Researcher: The surface our nanobody covers is a patch of strands and loops on a DUF4377 domain-containing protein from Bacteroidota.

The target sequence is MKNLIYIPIILLIIFACEKESTIVKVQYKVRKAYSETEITYRDVEKNLKTEMVDFQSGEDVWQYSFEGEKGDIVYISTRYVDSTSSVKVQVLLDGKIYKEGSSNNEPGIYVTISGTIPY

The starting binder is QVQLVESGGGLVQAGGSLRLSCAASGFTSDKLVMRWYRQAPGKEREWVAAIRTANGSTYYADSVKGRFTISRDNAKNTVYLQMNSLKPEDTAVYYCNVVDEDDPDDDQQYWGQGTQVTVSA

Here is the predicted structure of the unmutated complex.
């Protein structure tokens, strides 16, 4: 009976101590858009990429996900020109909203989120 | 409690017109996106039209532009779909959909039970 208790406890402690991570799941989301929208973002290879996305119904969500590290830079910027459109931009870290921004229905502006993944 | 009540479906000959209604009640937000979808037999459900209550902007799928008009009654949270120049390929069950524009993940979408539109040749 004493030997069975020791073995499970040691295994749980060792497993818990080995679960250290500097890795963070990063998600960029672009949503609430009704027209062609320019999206520029820093990708997993630390390059800036630009995509032109044709939104229509406000239902569609553009997403880019990658694994980053604490201290890494996150960056996404969006712009649309159609005065009937909008945009909401979100950056999530490990599934929780880190930062978000909205055009507030103003066309032609850049909605930009940038920052460093907190330690 | 949120309710969506659809009406106005029926049988019509090609070239005819129908007007669909969706009465929405029980919403606490005044910033809604109200939409129409349709599903034909053997096909996936497709988006048809949308209206944003915050600014009155309207949006249409390419297949219905110039033939369908979405509108709403500001006083009653009722959305309409005026369907003109109907074609047999417009035959489908039409669904009303409502979402709060400020919902960050669209977790609260509401759907009607659907109304049948049948367009005969």

Numbering runs sequentially along each chain, without an antibody scheme. How do the two meet?

Modeller: Every structure and outcome here is computed rather than measured. The binder's acidic CDR3 faces target Arg31 and Lys32. Its CDR2 lies against target Tyr34, Thr84 and Asn105, while framework residues Tyr37 and Trp47 meet target Gln56, Ser57 and Glu59. Each candidate is built on the incumbent, the best design so far, and compared with it.

Researcher: What does the replacement R35H do in CDR1?

Modeller: It is predicted to destabilize the complex. Binder Arg35 rests against target Glu59, and with histidine no reliable binding arrangement emerges. A shorter, mostly neutral side chain probably suits that acidic neighbor less well.

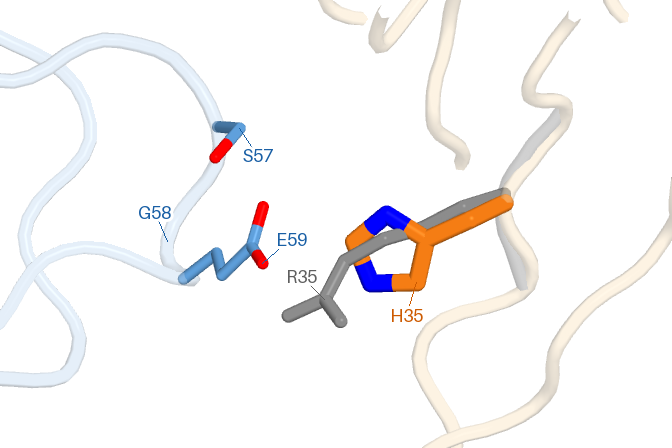
R35H overlaid on the earlier pose near target Ser57, Gly58 and Glu59, with the old side chain gray, the new one orange and target residues blue. Each close-up shows one of several predicted models, with close polar atoms joined by dashes; only those that persist from model to model count as bonds in the text.

Researcher: And R52K in CDR2, with D103M and D106E in CDR3?

Modeller: The calculation disfavors them, and the binder's placement becomes uncertain. Binder Arg52 lies against target Tyr34 and hydrogen-bonds to Asn105 and the Thr84 backbone, a network lysine may struggle to reproduce. Binder Asp103 bonds through its backbone to target Lys32, and Asp106 forms salt bridges with target Arg31 and Lys32. Any of these replacements could be responsible.

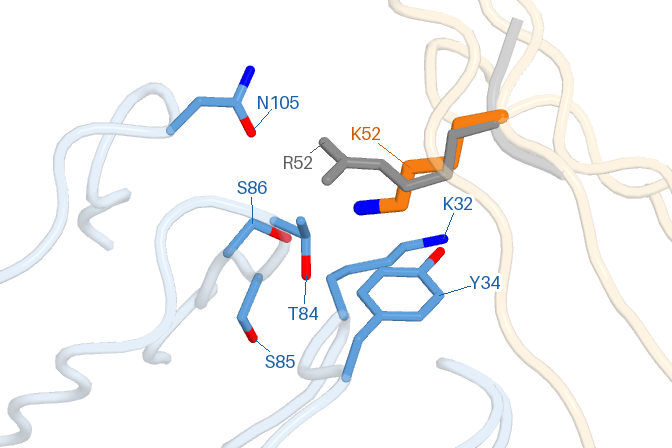
R52K overlaid on the earlier pose near target Tyr34, Thr84 and Asn105.

Researcher: How about R35Y, D100E and D106N?

Modeller: That candidate is inferior by the score, with no dependable pose. It removes the positive charge beside target Glu59 and the negative charge facing target Arg31 and Lys32, so poorer charge pairing is a plausible cause. Binder Asp100, which only grazes target Lys32, also grows longer.

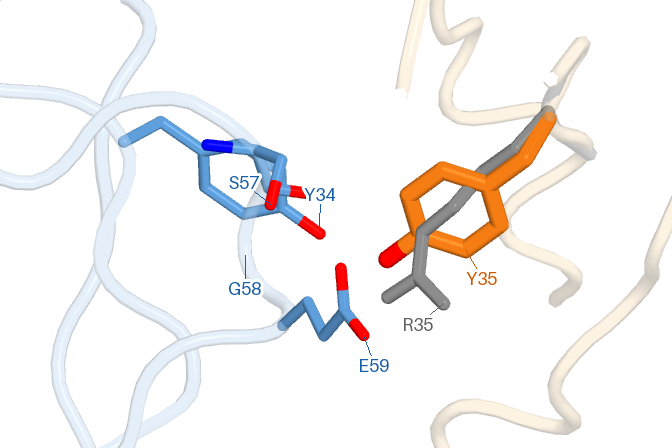
R35Y overlaid on the earlier pose near target Tyr34, Ser57 and Glu59.

Researcher: What happens with V33L in CDR1, plus E101D and P104M in CDR3?

Modeller: Together they are predicted to destabilize the complex. In the incumbent, Val33 brushes target Tyr34, while the backbones of Glu101 and Pro104 bond to target Lys32 and Arg31, respectively. The candidate cannot be placed with confidence, so its contacts offer no explanation.

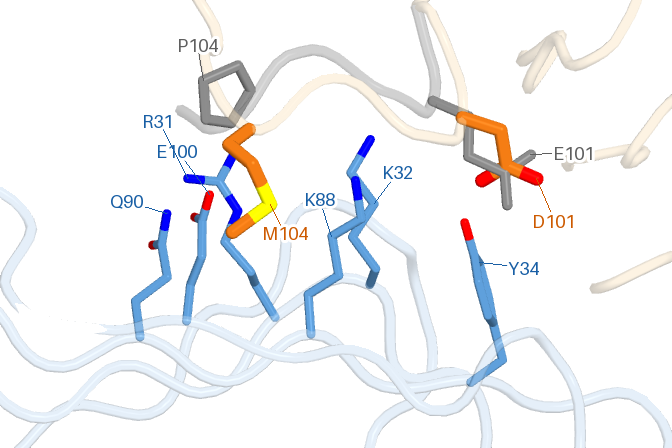
P104M and E101D near target Arg31, Lys32, Tyr34 and Lys88.

Researcher: And D103A alone?

Modeller: It is about level by the score, so the incumbent stays. Ala103 makes no lasting contact, giving up the backbone bond to target Lys32. Binder Pro104 and Asp105 let go of target Arg31, but binder Asp107 forms a salt bridge with it. The loop seems able to rearrange and substitute one acid for another.

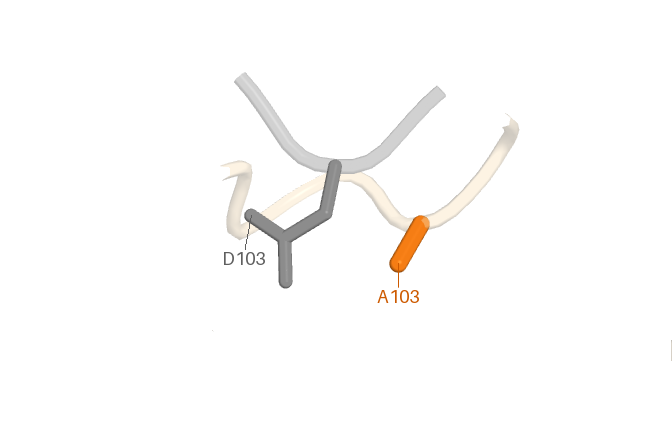
D103A, with no target residue close enough to be drawn.

Researcher: What about D100F, E101N and D105E, all in CDR3?

Modeller: They are disfavored by the calculation. Originally, binder Asp100 skims target Lys32, the Glu101 backbone bonds to it, and Asp105 pairs with target Arg31. The candidate finds no convincing pose. Less negative charge near these basic residues might matter, but the replacements cannot be separated.

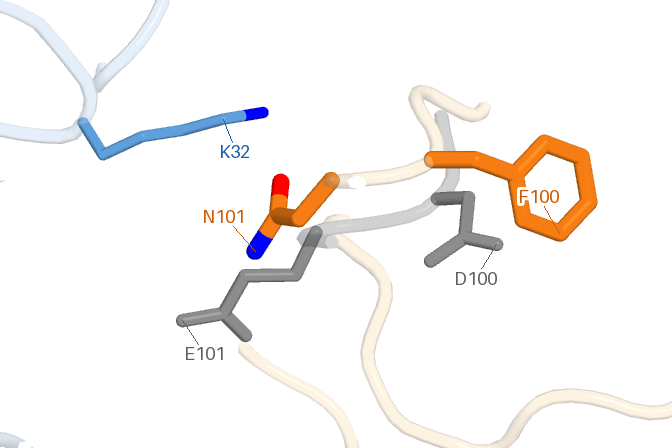
E101N and D100F overlaid on the earlier pose near target Lys32.

Researcher: Suppose we combine V33M, Y59V and D106Q.

Modeller: The combination is inferior by the score, and its docking is unresolved. Binder Tyr59, in CDR2, presses against target Tyr34 and Thr84 and bonds to the Thr84 backbone; valine has neither its ring nor its hydroxyl. Gln106 cannot form Asp106's salt bridges, and Met33 adds bulk near target Tyr34. Each could contribute.

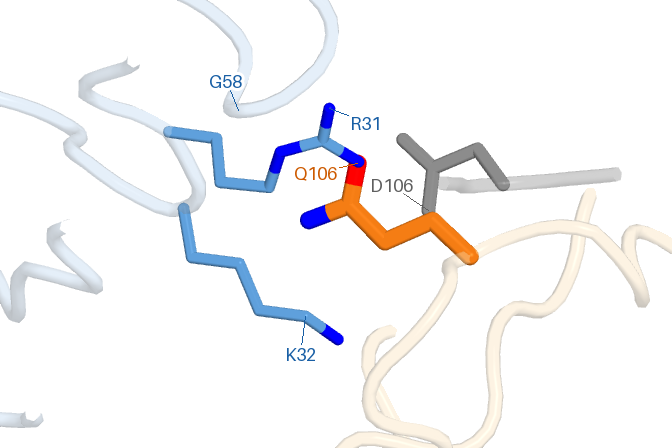
D106Q near target Arg31, Lys32 and Gly58.

Researcher: What does P104N do?

Modeller: It is predicted to stabilize the complex and becomes the incumbent. Binder Asn104 keeps proline's backbone bond to target Arg31 and adds a hydrogen bond to target Lys88. An amide can accept a bond from lysine, as proline's ring cannot. That gain, perhaps with a freer backbone, appears to outweigh the lost salt bridge between binder Asp105 and target Arg31.

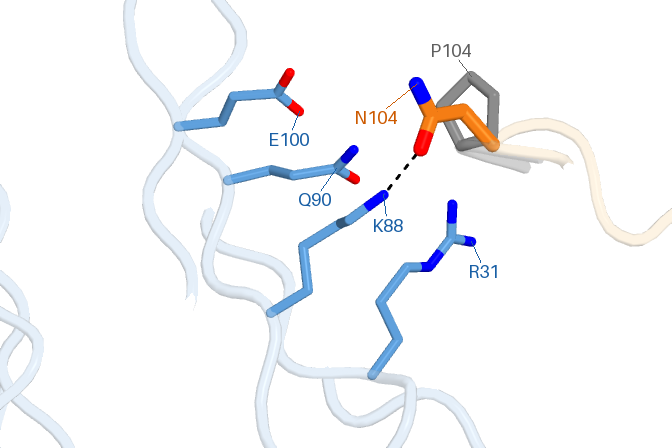
P104N near target Arg31, Lys88, Gln90 and Glu100.

Researcher: With Asn104 in place, what about S57G in CDR2?

Modeller: The calculation is essentially indifferent, and the replacement is not kept. Serine and glycine both make only glancing contact with target Thr84. Binder Val33 settles against target Tyr34 and binder Asn55 bonds to the Thr84 backbone, but these additions bring no clear predicted benefit.

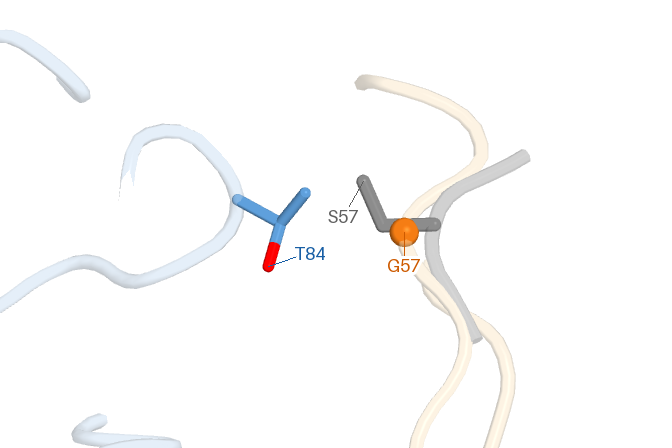
S57G beside target Thr84.

Researcher: How do V33I, E101D and D103L fare together?

Modeller: They are predicted to destabilize the complex. Binder residues 101 and 103 lose their backbone bonds to target Lys32. Leu103 instead nestles against target Lys32 and Ser102, bonding through its backbone to Lys88, while Asp101 and Ile33 only skim target Tyr34. Binder Arg52 switches from target Asn105 to target Asn104, and binder Ser57 leans on target Thr84. This mix of gains and losses doesn't explain the result.

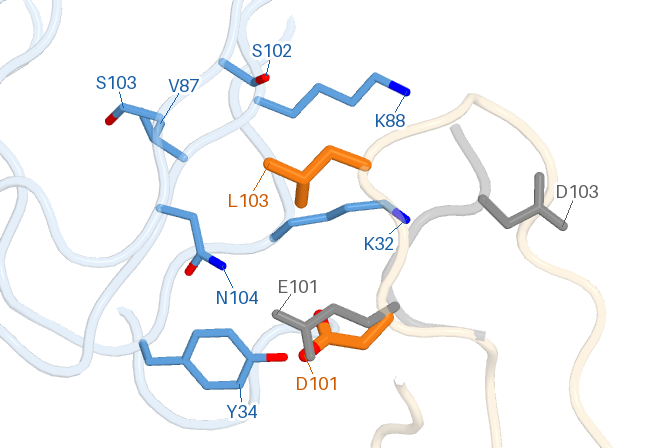
D103L and E101D, with the old binder overlaid on the new pose, near target Lys32, Tyr34, Lys88 and Ser102.

Researcher: And V33I by itself?

Modeller: It is far inferior by the score. Binder Val33 lightly touches target Tyr34 and Ser57, and with isoleucine no trustworthy pose remains. That is a large effect for one extra methylene. I infer that this position tolerates little added bulk, although valine's sparse contacts don't show why.

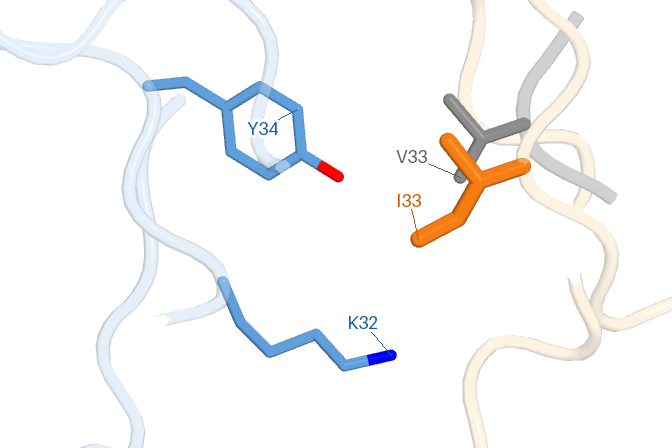
V33I near target Lys32 and Tyr34.

Researcher: What if V33I comes with S57G and D103L?

Modeller: The calculation disfavors that candidate. Ile33 just reaches target Lys32 and Tyr34, and Gly57 loses serine's faint contact with target Thr84. Leu103 keeps aspartate's backbone bond to target Lys32 without gaining any packing. Given its effect alone, isoleucine is the likeliest liability.

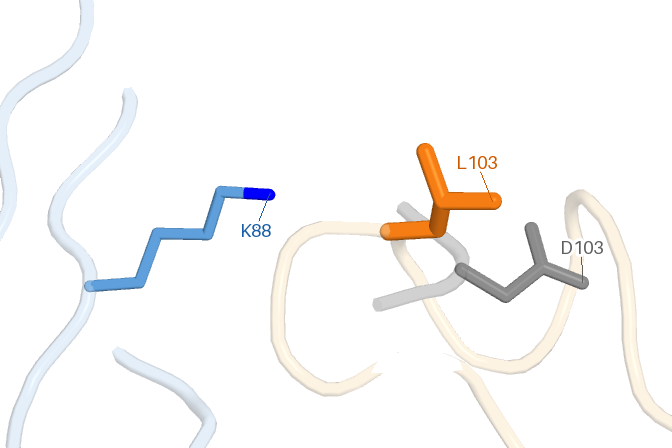
D103L near target Lys88.

Researcher: And S57G, E101D and D103L together?

Modeller: They are predicted to stabilize the complex greatly, and all join Asn104 in the new incumbent. Leu103 trades its backbone bond to target Lys32 for one to Lys88, and lies against target Lys32, Ser86, Ser102 and Asn104. Leucine can cover the nonpolar parts of these polar residues. Asp101 gives up its own Lys32 bond and has no persistent contact, while Gly57 still brushes target Thr84.

Elsewhere, binder Val33 meets target Tyr34, Asn55 bonds to the target Thr84 backbone, and Arg52 moves from target Asn105 to Asn104. Binder Arg35 leaves target Glu59. No single replacement can take the credit, but leucine packs only in candidates that also carry Asp101, hinting that they cooperate.

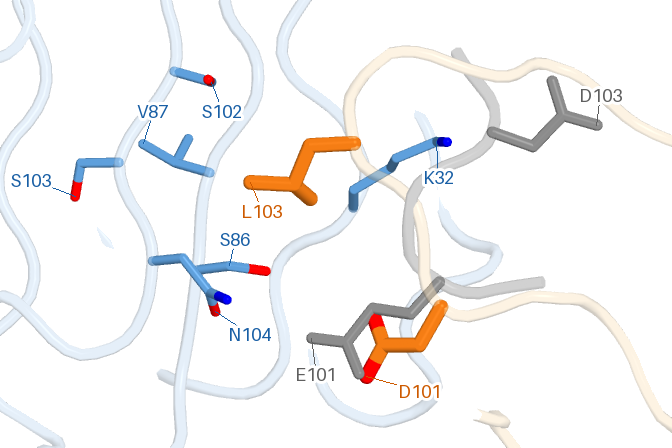
D103L and E101D, with the old binder overlaid on the new pose, near target Lys32, Ser86, Ser102 and Asn104.

Researcher: What does Y59S do to this incumbent?

Modeller: It is inferior by the score. Binder Tyr59 sits against target Tyr34 and hydrogen-bonds to Thr84, including its backbone. Serine bonds only to the target Gln56 backbone. In CDR3, Asp102 loses its backbone bond to target Lys32, and Leu103 slips off target Lys32 and Ser86. The aromatic ring may therefore help seat the whole binder.

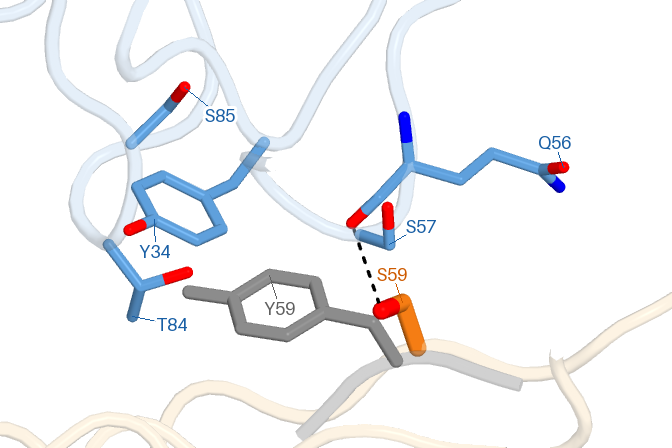
Y59S near target Tyr34, Gln56 and Thr84.

Researcher: And L103K?

Modeller: That replacement is disfavored by the calculation. Leucine's packing and its backbone bond to target Lys88 give way to just a backbone bond to target Lys32. Binder Arg52 returns to target Asn105, and binder Tyr60 and Asp102 lose backbone bonds to target Gln56 and Lys32. New packing of binder Tyr59 on target Thr84, and binder Asn104 on target Arg31, apparently fails to compensate. A positive side chain probably sits poorly near the target's lysines.

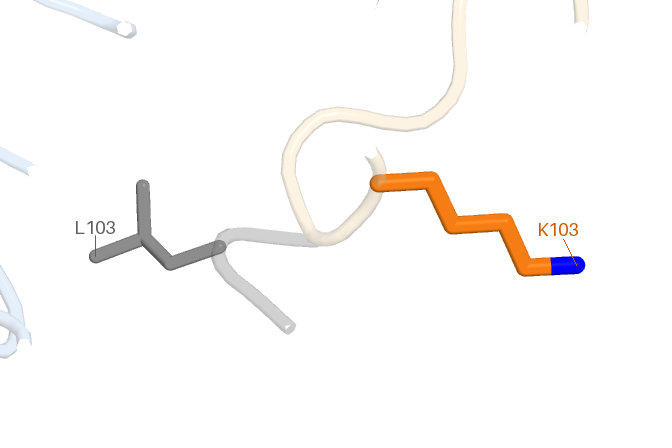
L103K, with the old binder overlaid on the new pose and no target residue close enough to be drawn.

Researcher: What about R35P, R52E and D105P?

Modeller: They are predicted to destabilize the complex severely, leaving no credible pose. In the incumbent, Arg35 bonds to the target Ser57 backbone, Arg52 engages target Tyr34, Thr84 and Asn104, and the Asp105 backbone bonds to target Lys32. Glutamate cannot donate arginine's hydrogen bonds, and prolines may distort the backbone, though the blame cannot be apportioned.

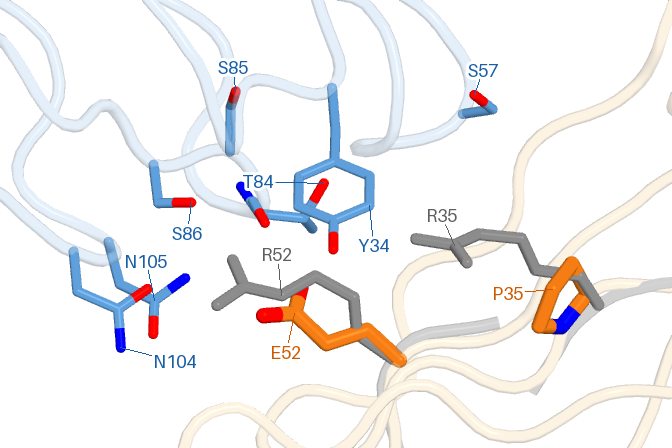
R52E and R35P overlaid on the earlier pose near target Tyr34, Ser57, Thr84 and Asn104.

Researcher: Which design comes out best overall?

Modeller: The one carrying S57G, E101D, D103L and P104N. It is far superior to the start by the score, with moderate confidence in its predicted interface.

Its sequence is QVQLVESGGGLVQAGGSLRLSCAASGFTSDKLVMRWYRQAPGKEREWVAAIRTANGGTYYADSVKGRFTISRDNAKNTVYLQMNSLKPEDTAVYYCNVVDDDLNDDDQQYWGQGTQVTVSA

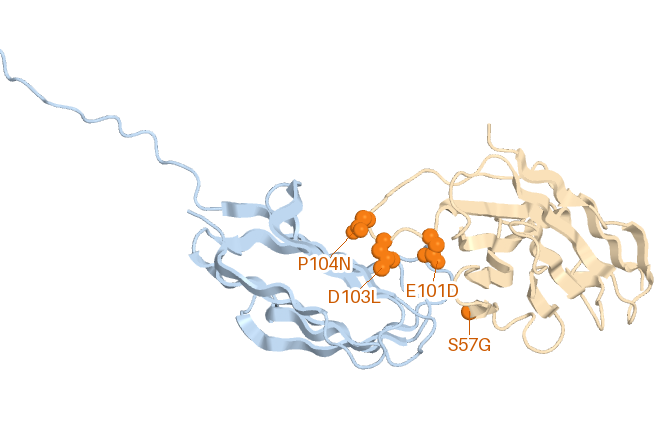
The whole final complex, with the target pale blue, the binder pale orange and side chains that differ from the start as orange spheres.

Researcher: So what does this target want from a binder?

Modeller: Around target Tyr34 and Thr84, the predictions favor an aromatic side chain with a hydroxyl at binder position 59, and a compact valine at 33. The best design also keeps Arg52 and Asn55 as hydrogen-bonding partners there, with Arg35, Tyr37, Trp47 and Gln109 along target Gln56 to Glu59.

In CDR3, they favor a nonpolar leucine at 103 against target Lys32, Ser86, Ser102 and Asn104, in the company of Asp101 and Gly57. Asparagine is preferred to proline at binder position 104, although its Lys88 bond is not evident in the final model. Binder Asp106 supplies the acid for target Arg31, while the Asp102 and Asp105 backbones hold target Lys32.

The predictions argue against more bulk at binder position 33, histidine at 35, a small residue at 59 and lysine at 103. Replacing Arg52 or Asp106 also looks risky, though that evidence comes only from combined replacements.